Designing a minibinder against MutS2

A phenylalanine on a beta strand is the most distinctive residue of this site on MutS2, a protein from Eubacteriales. It and a nearby leucine offer a nonpolar surface, next to a helix bearing arginine, lysine and amide side chains.

The target sequence, which may be one domain of the protein, is: MEKKSNGGGVTRTLTDKSQRSASSEIDLRGQTIEEGIMMVDQYIDSCLLMGIKTITIIHGKGTGALRNAIQQHLKNHKAVRSFRLGVYGEGENGVTIAELK

The starting binder, 81 residues long, is: QRYQELSEEERHRFFAGLLNEFLSYWLRADDDEEEAEEYFELYEEFADIDANELSDEAFEEFKEAVEKFKELVERVERERQ

In silico complex, binder last:
């Protein structure tokens, strides 16, 4: 009874896939540049530990200031292999898609 | 064919292609290359433009700028080898 009632192990394993898939995106809209950079660095560290190699960074289409700062930061980030803007249907210039090492 | 004669989806595809070609060379550019920073400022301006609002003249201007930037990056790489 305790083993079966605590089948959370099996259930948690199944929901872990769902949570990992949902965690491949980070939404920075509304953040300052300093906050956005800090969030991205913490997020990249987490993704590296979890084995997530392709991430989507949502910075929005506003003035472009956050986008530009994030892209400059990614250029100098040792864990980042490459990055690009989203294409049609991916969020376009409102997102940056990065490949991690 | 002229950029504005393309379909909406094609305009997005071609413009995103240029922006992303720039970024691929930006990743290869030296951090202390002052001319590269000037090209990134131009990229920043273009990256804000909606693909459907970009004129034929602006598209060609940016296309030429990306080609010149590619030449700069490749030249600097050759000089360092």
């Amino acid at each position: 009874m305790e083993k079966k009632s605590n089948g959370g192990g099996v259930t948690r394993t199944l929901t872990d896939k769902s949570q990992r898939s949902a965690s491949s995106e980070i939404d920075l809209r509304g953040q300052t540049i300093e906050e956005g950079i800090m969030m991205v660095d913490q997020y990249i560290d987490s993704c590296l530990l979890m084995g997530i190699k392709t991430i989507t960074i949502i910075h929005g289409k506003g003035t472009g200031a956050l986008r530009n700062a994030i892209q400059q930061h990614l250029k100098n980030h040792k864990a980042v292999r490459s990055f690009r803007l989203g294409v049609y249907g991916e969020g376009e210039n409102g997102v940056t898609i990065a490949e991690l090492k | 064919q002229r950029y504005q004669e393309l379909s909406e989806e094609e305009r997005h595809r071609f413009f995103a292609g240029l922006l992303n070609e720039f970024l691929s060379y930006w990743l290869r550019a030296d951090d202390d290359e002052e001319e590269a920073e000037e090209y990134f400022e131009l990229y920043e301006e273009f990256a804000d433009i909606d693909a459907n609002e970009l004129s034929d003249e602006a598209f060609e201007e940016f296309k030429e700028a990306v080609e010149k930037f590619k030449e700069l990056v490749e030249r600097v790489e050759r000089e360092r080898q």

All structures and outcomes here are computed, and none is measured experimentally.

At the start, the binder's first helix lays L19, N20, L23 and L27 along the target strand from S82 to L85. Binder W26 and the loop after it meet target K75, while the second helix faces target R67, N68, Q71 and Q72. Each round mutates the template, meaning the best binder so far, and is judged against it.

Round 1 makes N52->G in a binder loop, and the modelled interaction gets stronger. Neither residue keeps a steady contact with the target, so the contacts do not explain the gain. Glycine allows backbone angles that are difficult for other residues and may ease the loop's shape. G52 is carried forward in the new template.

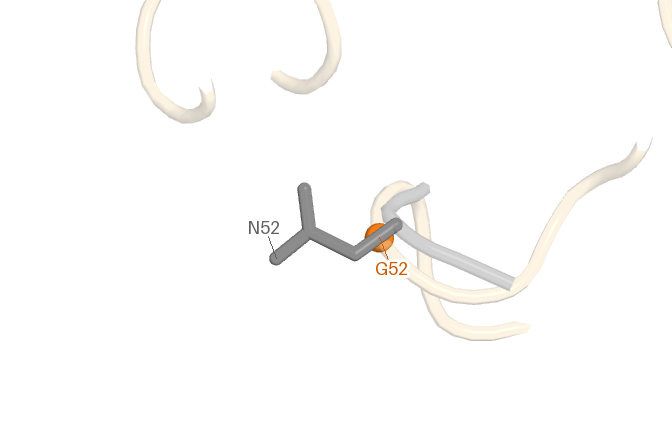
N52->G is shown with the old side chain gray and the new residue orange; target residues, blue in close-ups, are too distant to appear here. In every panel, a dashed line is a polar contact in that particular model; a bond that most other predictions lack is treated as absent in the text.

Round 2 combines E9->D, F40->Q and A47->G. The predicted interaction becomes far weaker, and the binder has no reliable placement. In the template, E9 lies against target Y88, F40 against target Q72, and A47 has backbone hydrogen bonds with target R67 and N93. Losing an aromatic ring or putting flexible glycine into a helix could each hurt, but their effects cannot be separated.

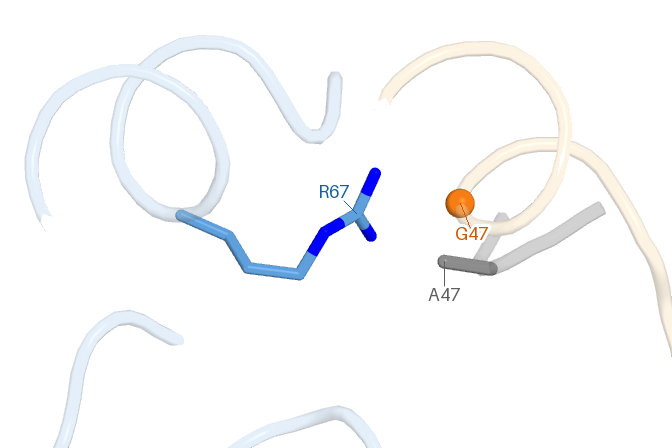
A47->G appears beside target R67, with the variant laid onto the template's pose.

With F40->W alone in round 3, the modelled interaction gets much weaker. The larger ring on the second helix reaches target N68 and Q71 as well as Q72, and binder W26 also gains contacts. However, binder A29 and D31 lose their links to target K75, and L23 leaves target Q71. In this template, the added packing seems to come at the expense of the fit elsewhere.

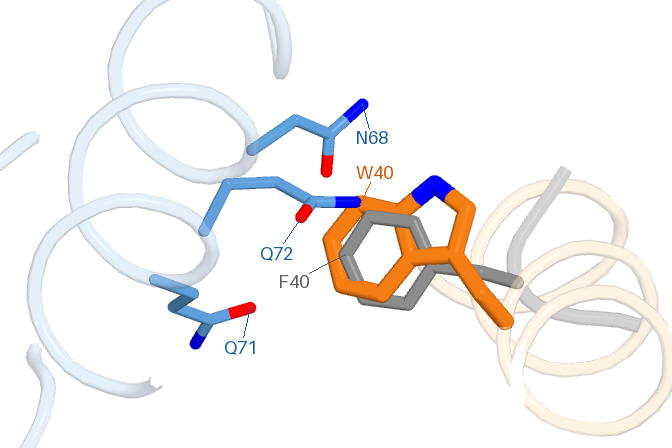
F40->W is shown with target N68, Q71 and Q72.

Round 4 introduces E9->F, L23->D and D48->F, and predicted binding weakens sharply. No dependable complex emerges. Binder L23 normally rests on target Q71, F83 and R84, where aspartate would probably bury a charge. Phenylalanine at binder position 48 also cannot replace the salt bridge to target R67. Either change could contribute.

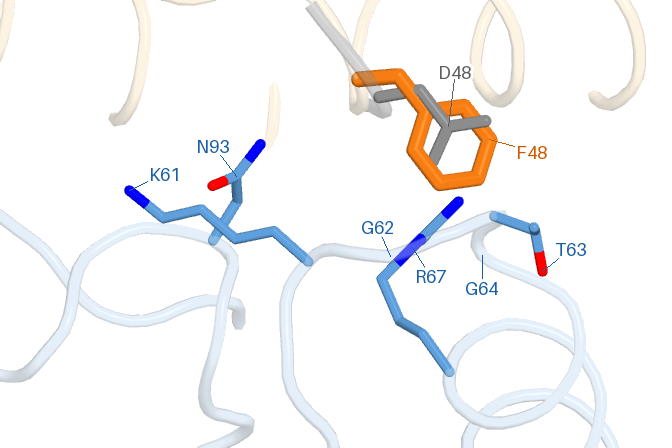
D48->F is shown with target residues including T63, R67 and N93.

Round 5 tests Y43->H, which leaves the computed interaction much weaker. From the second helix, tyrosine hydrogen bonds to target Q71 and lies against both Q71 and L85. Histidine only grazes these residues and target R67. The shorter side chain apparently cannot span the gap between the target's helix and strand.

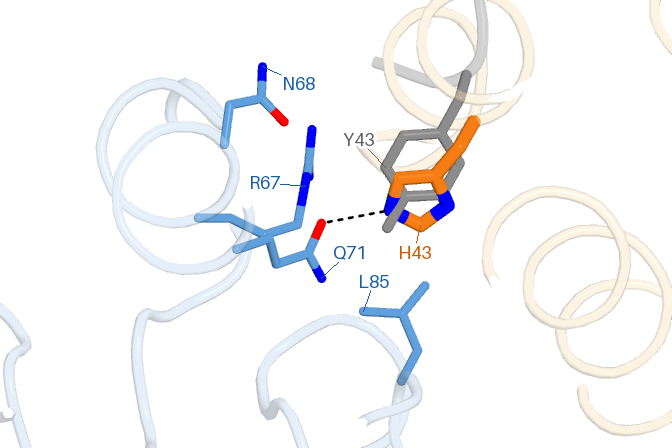
Y43->H appears among target R67, N68, Q71 and L85.

In round 6, N20->Y, E44->D and D48->L together weaken the modelled interaction greatly, leaving the binder's position uncertain. The template's N20 hydrogen bonds to the backbone of target L85, E44 touches target N68, and D48 pairs with target R67. A bulky tyrosine is unlikely to reproduce the small amide's bond, and leucine has no charge, so both helices may lose polar anchors.

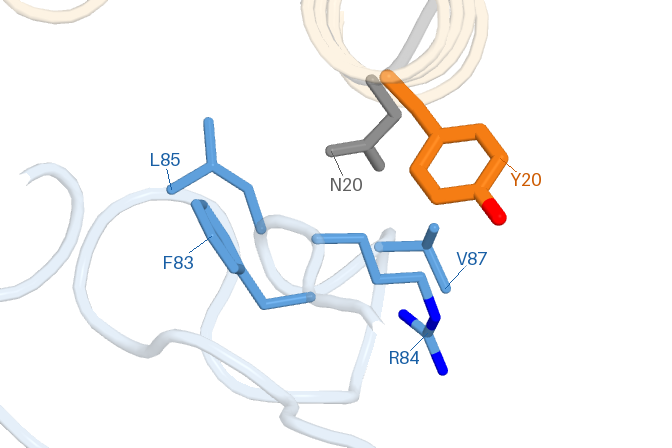
N20->Y is laid onto the template's pose beside target F83, R84, L85 and V87.

Round 7 makes E44->Q, and the predicted interaction is essentially unchanged. Glutamine retains both the packing against target N68 and the backbone hydrogen bond with target R67. Neither contact needs an acidic side chain, which suggests that charge matters little here. The template keeps E44.

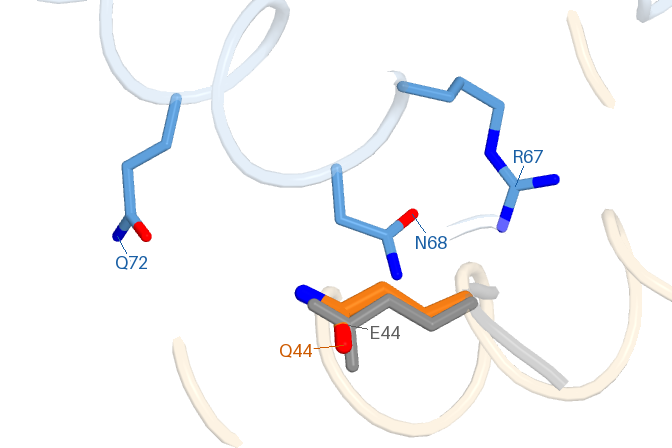
E44->Q is shown with target R67, N68 and Q72.

Round 8 brings L18->A, A29->L and L54->I, and the modelled interaction gets weaker. Binder positions 18 and 54 have no lasting target contact before or after, and L29 preserves the backbone bond with target K75. Nearby contacts rearrange, with binder L23 leaving target Q71, but give no clear explanation. Altered packing within the binder is one possibility.

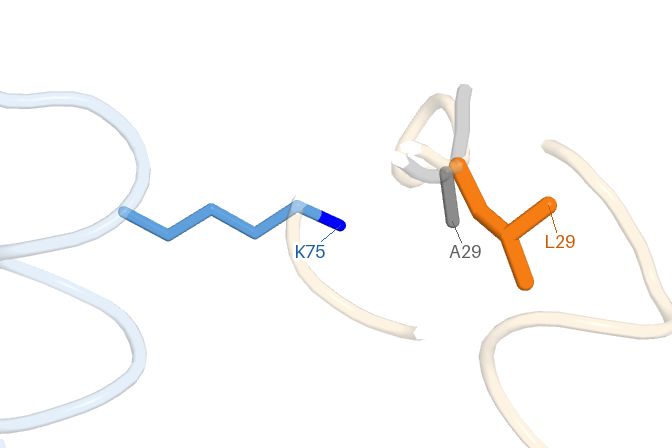
A29->L appears next to target K75.

After L23->K, W26->T and D48->L in round 9, computed binding is far weaker and no trustworthy arrangement is found. Lysine puts a charge where leucine covered target F83, threonine removes the large ring lying against target K75, and leucine removes the acidic partner of target R67. With three parts of the interface disturbed, no single mutation can be blamed.

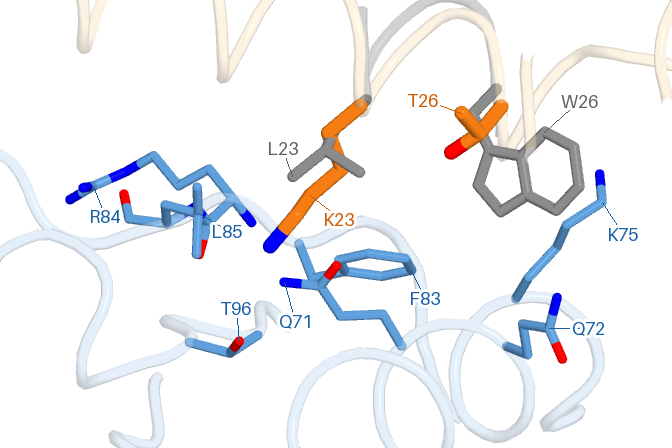
L23->K and W26->T are laid onto the template's pose near target Q71, K75, F83 and L85.

Round 10 tries I49->L in a binder loop. The modelled interaction weakens greatly. Isoleucine only brushes target N93, whereas leucine gains a backbone hydrogen bond with it. Meanwhile, binder L23, L27 and E44 lose contacts with target Q71, S82 and R67, respectively. Moving one branch in a side chain may be enough to change how both helices sit.

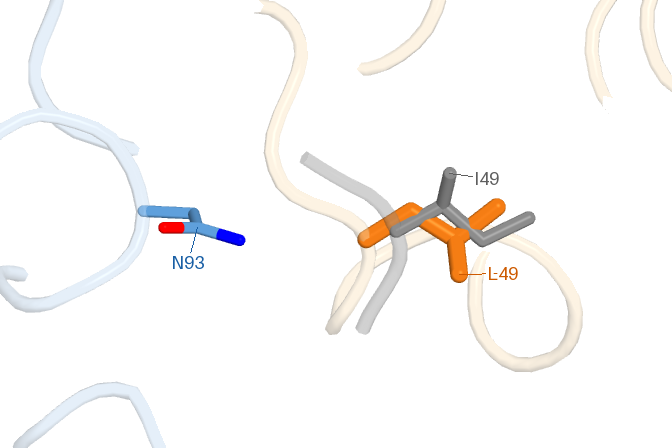
I49->L is shown beside target N93.

Round 11 joins E9->Q, L27->V and D48->A, giving a weaker predicted interaction. Valine still lies against target S82 and F83, but Q9 scarcely reaches target Y88, and alanine gives up the salt bridge to target R67. Backbone bonds from binder E44 to target R67 and from A47 to target N93 also disappear. The missing charge pair is a plausible cause, though it is not isolated.

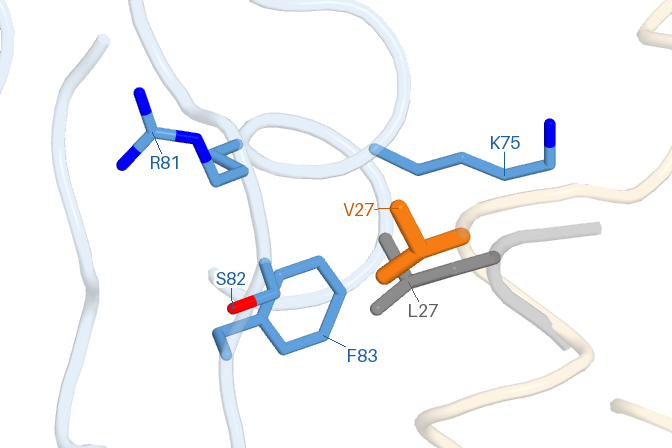
L27->V appears with target K75, R81, S82 and F83.

For E9->R, N20->T and E37->K in round 12, the computed interaction is far weaker, with no convincing placement. Two mutations reverse binder charges, one beside target Y88 and one just within reach of target Q72. Threonine is shorter than asparagine and less suited to a helix, so it may also miss the bond to the backbone of target L85.

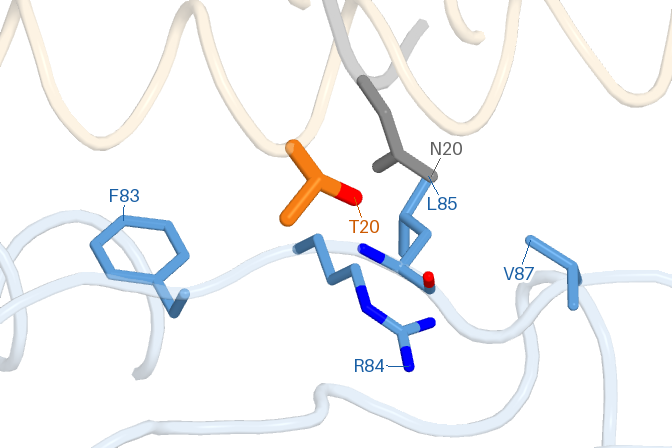
N20->T is shown on the template's pose with target F83, R84, L85 and V87.

Round 13 makes L27->Q, and the modelled interaction holds about level. Glutamine keeps the packing on target S82 and F83 and adds a hydrogen bond to the F83 backbone. Binder E9 and H12 lose touch with target Y88, however, and W26 loses its backbone bond with target K75. The gains and losses may cancel, and the template keeps L27.

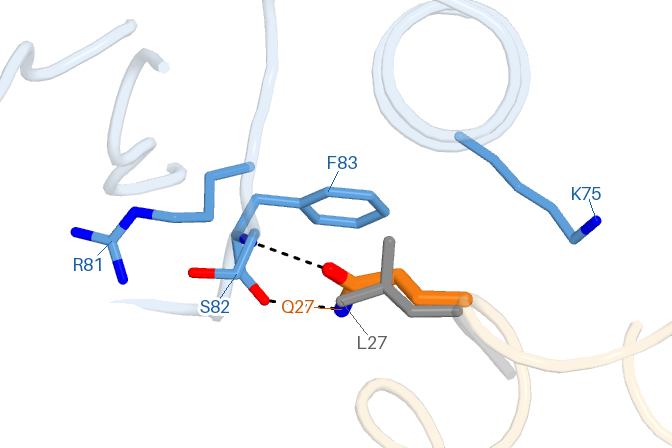
L27->Q is shown with target K75, R81, S82 and F83.

Round 14 combines A16->N, L27->Q and F40->W, and the modelled interaction gets stronger. Where alanine hardly reached the target, N16 hydrogen bonds to the backbone of target G86. Q27 bonds to the backbone of target F83, and W40 rests on target N68 and Q72. Together with N20, the new amides line the first helix with partners for the strand's main chain. All three mutations enter the template.

Context matters here. Alone, L27->Q was neutral and F40->W was strongly unfavorable in the predictions. This time the binder's loop keeps its links to target K75, perhaps because the bonds along the strand help accommodate the tryptophan. A16->N has no separate test, so the gain belongs to the combination.

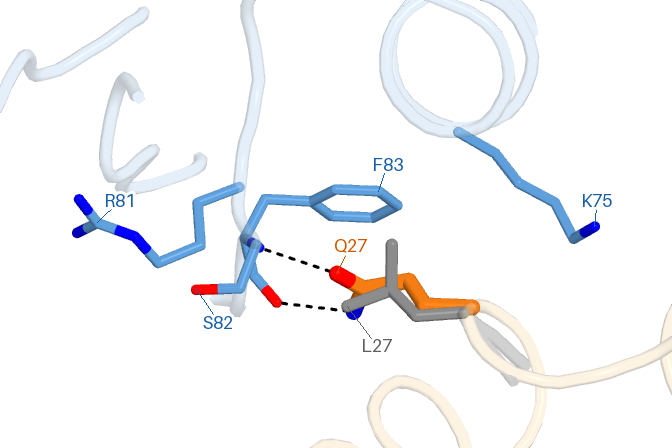
L27->Q appears alongside target K75, R81, S82 and F83.

Round 15 tests D31->E, with no appreciable change in predicted binding. The longer acid loses the salt bridge to target K75 and only skims target N76, while binder W26 regains its backbone bond with K75. This salt bridge therefore seems dispensable, at least when another contact compensates. D31 stays in the template.

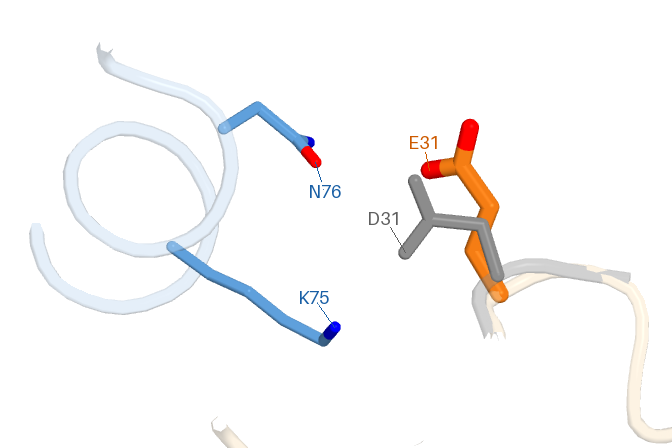
D31->E is shown with target K75 and N76.

In round 16, H12->V, Q27->V and E44->H make the computed interaction much weaker. V12 gains packing on target Y88 and H44 gains a hydrogen bond to target N68, but V27 cannot bond to the backbone of target F83. Binder W40 also shifts from target N68 toward Q71, which L23 no longer touches. The lost bond and rearranged packing may outweigh the additions.

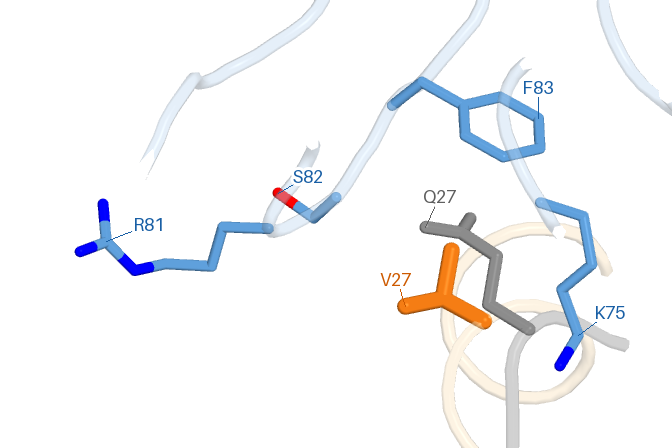
Q27->V appears with target K75, R81, S82 and F83.

Round 17 applies N20->W, L23->T and A29->K. The modelled interaction is far weaker, and the binder cannot be placed with confidence. In the template, N20 bonds to the backbone of target L85, L23 touches target Q71 and F83 through L85, and A29 has a backbone bond with target K75. A large ring beside a shortened, more polar neighbor probably fits the strand poorly.

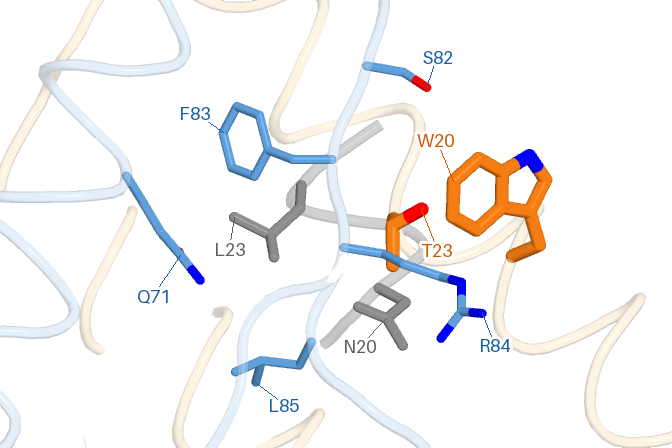
L23->T and N20->W are shown with target Q71, S82, F83, R84 and L85.

With Y43->L, A47->N and D48->S in round 18, predicted binding falls steeply. Leucine loses tyrosine's hold on target Q71, and serine barely reaches target R67, although N47 lies against that arginine. The result agrees with the earlier loss on replacing Y43, but the broken salt bridge may contribute too.

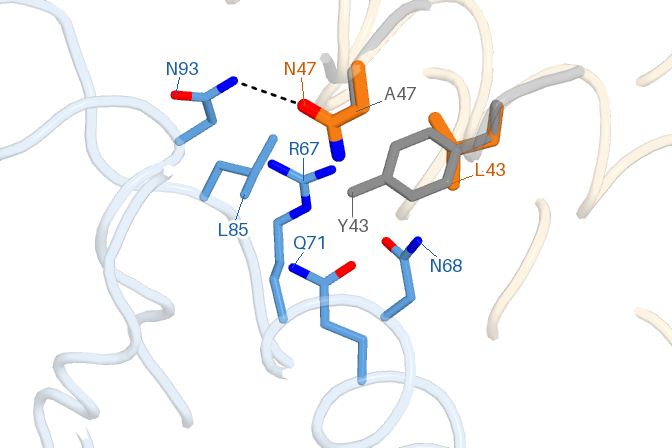
A47->N and Y43->L appear with target R67, N68, Q71, L85 and N93.

Round 19 makes W26->L, and the modelled interaction gets much weaker. Tryptophan lies against target K75, while leucine finds no stable contact. The binder shifts, A29 loses its bond with K75, and L23 leaves target Q71 and L85. The broad indole ring appears to help seat its neighbors as well as cover the lysine.

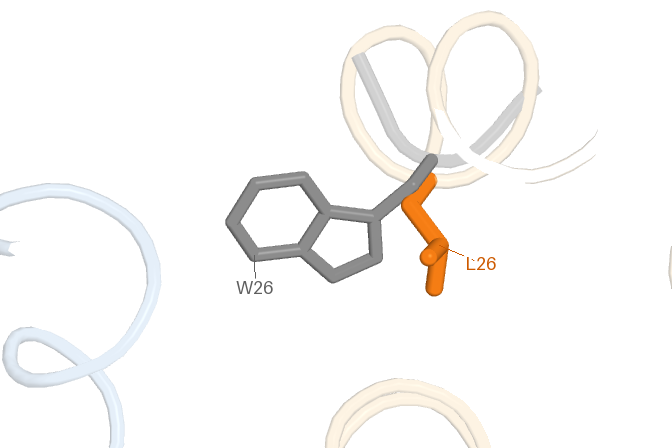
W26->L is shown with the old binder laid onto the new pose and no target residue near enough to draw.

The best design is the template from round 14, carrying A16->N, L27->Q, F40->W and N52->G. Its modelled interaction is far stronger than that of the starting binder, and its interface is predicted with confidence.

Its sequence is: QRYQELSEEERHRFFNGLLNEFLSYWQRADDDEEEAEEYWELYEEFADIDAGELSDEAFEEFKEAVEKFKELVERVERERQ

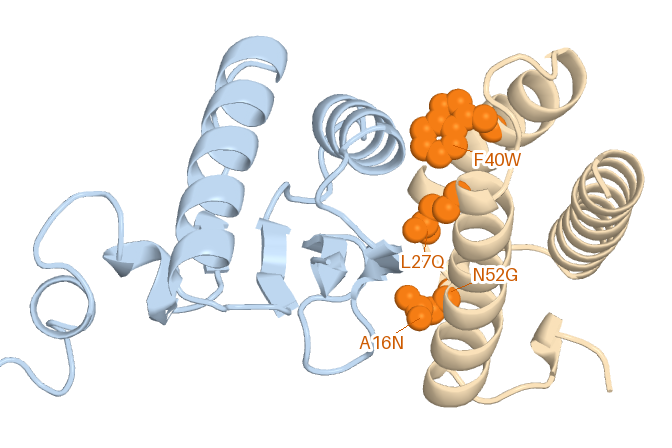
The whole final complex shows the target in pale blue, the binder in pale orange, and side chains that differ from the start as orange spheres.

Against this target, the predictions favor a first helix that combines amides with nonpolar packing. Binder N16, N20 and Q27 bond to the backbone of target G86, L85 and F83, while L19 and L23 cover the strand's nonpolar surface. Single mutations give the clearest support to two large aromatics, W26 against target K75 and Y43 reaching target Q71. An acid at binder position 48 also appears preferred opposite target R67, although D48, like N20 and L23, is only ever changed in combination. Away from the interface, glycine is favored at position 52.

The predictions tolerate glutamine at binder position 44 and glutamate at 31, and they accept W40 in the company of N16 and Q27 but not alone. They argue against shrinking W26 or Y43, against I49->L, and against combinations that put charged or polar residues at 23, replace N20 or remove the charge at 48.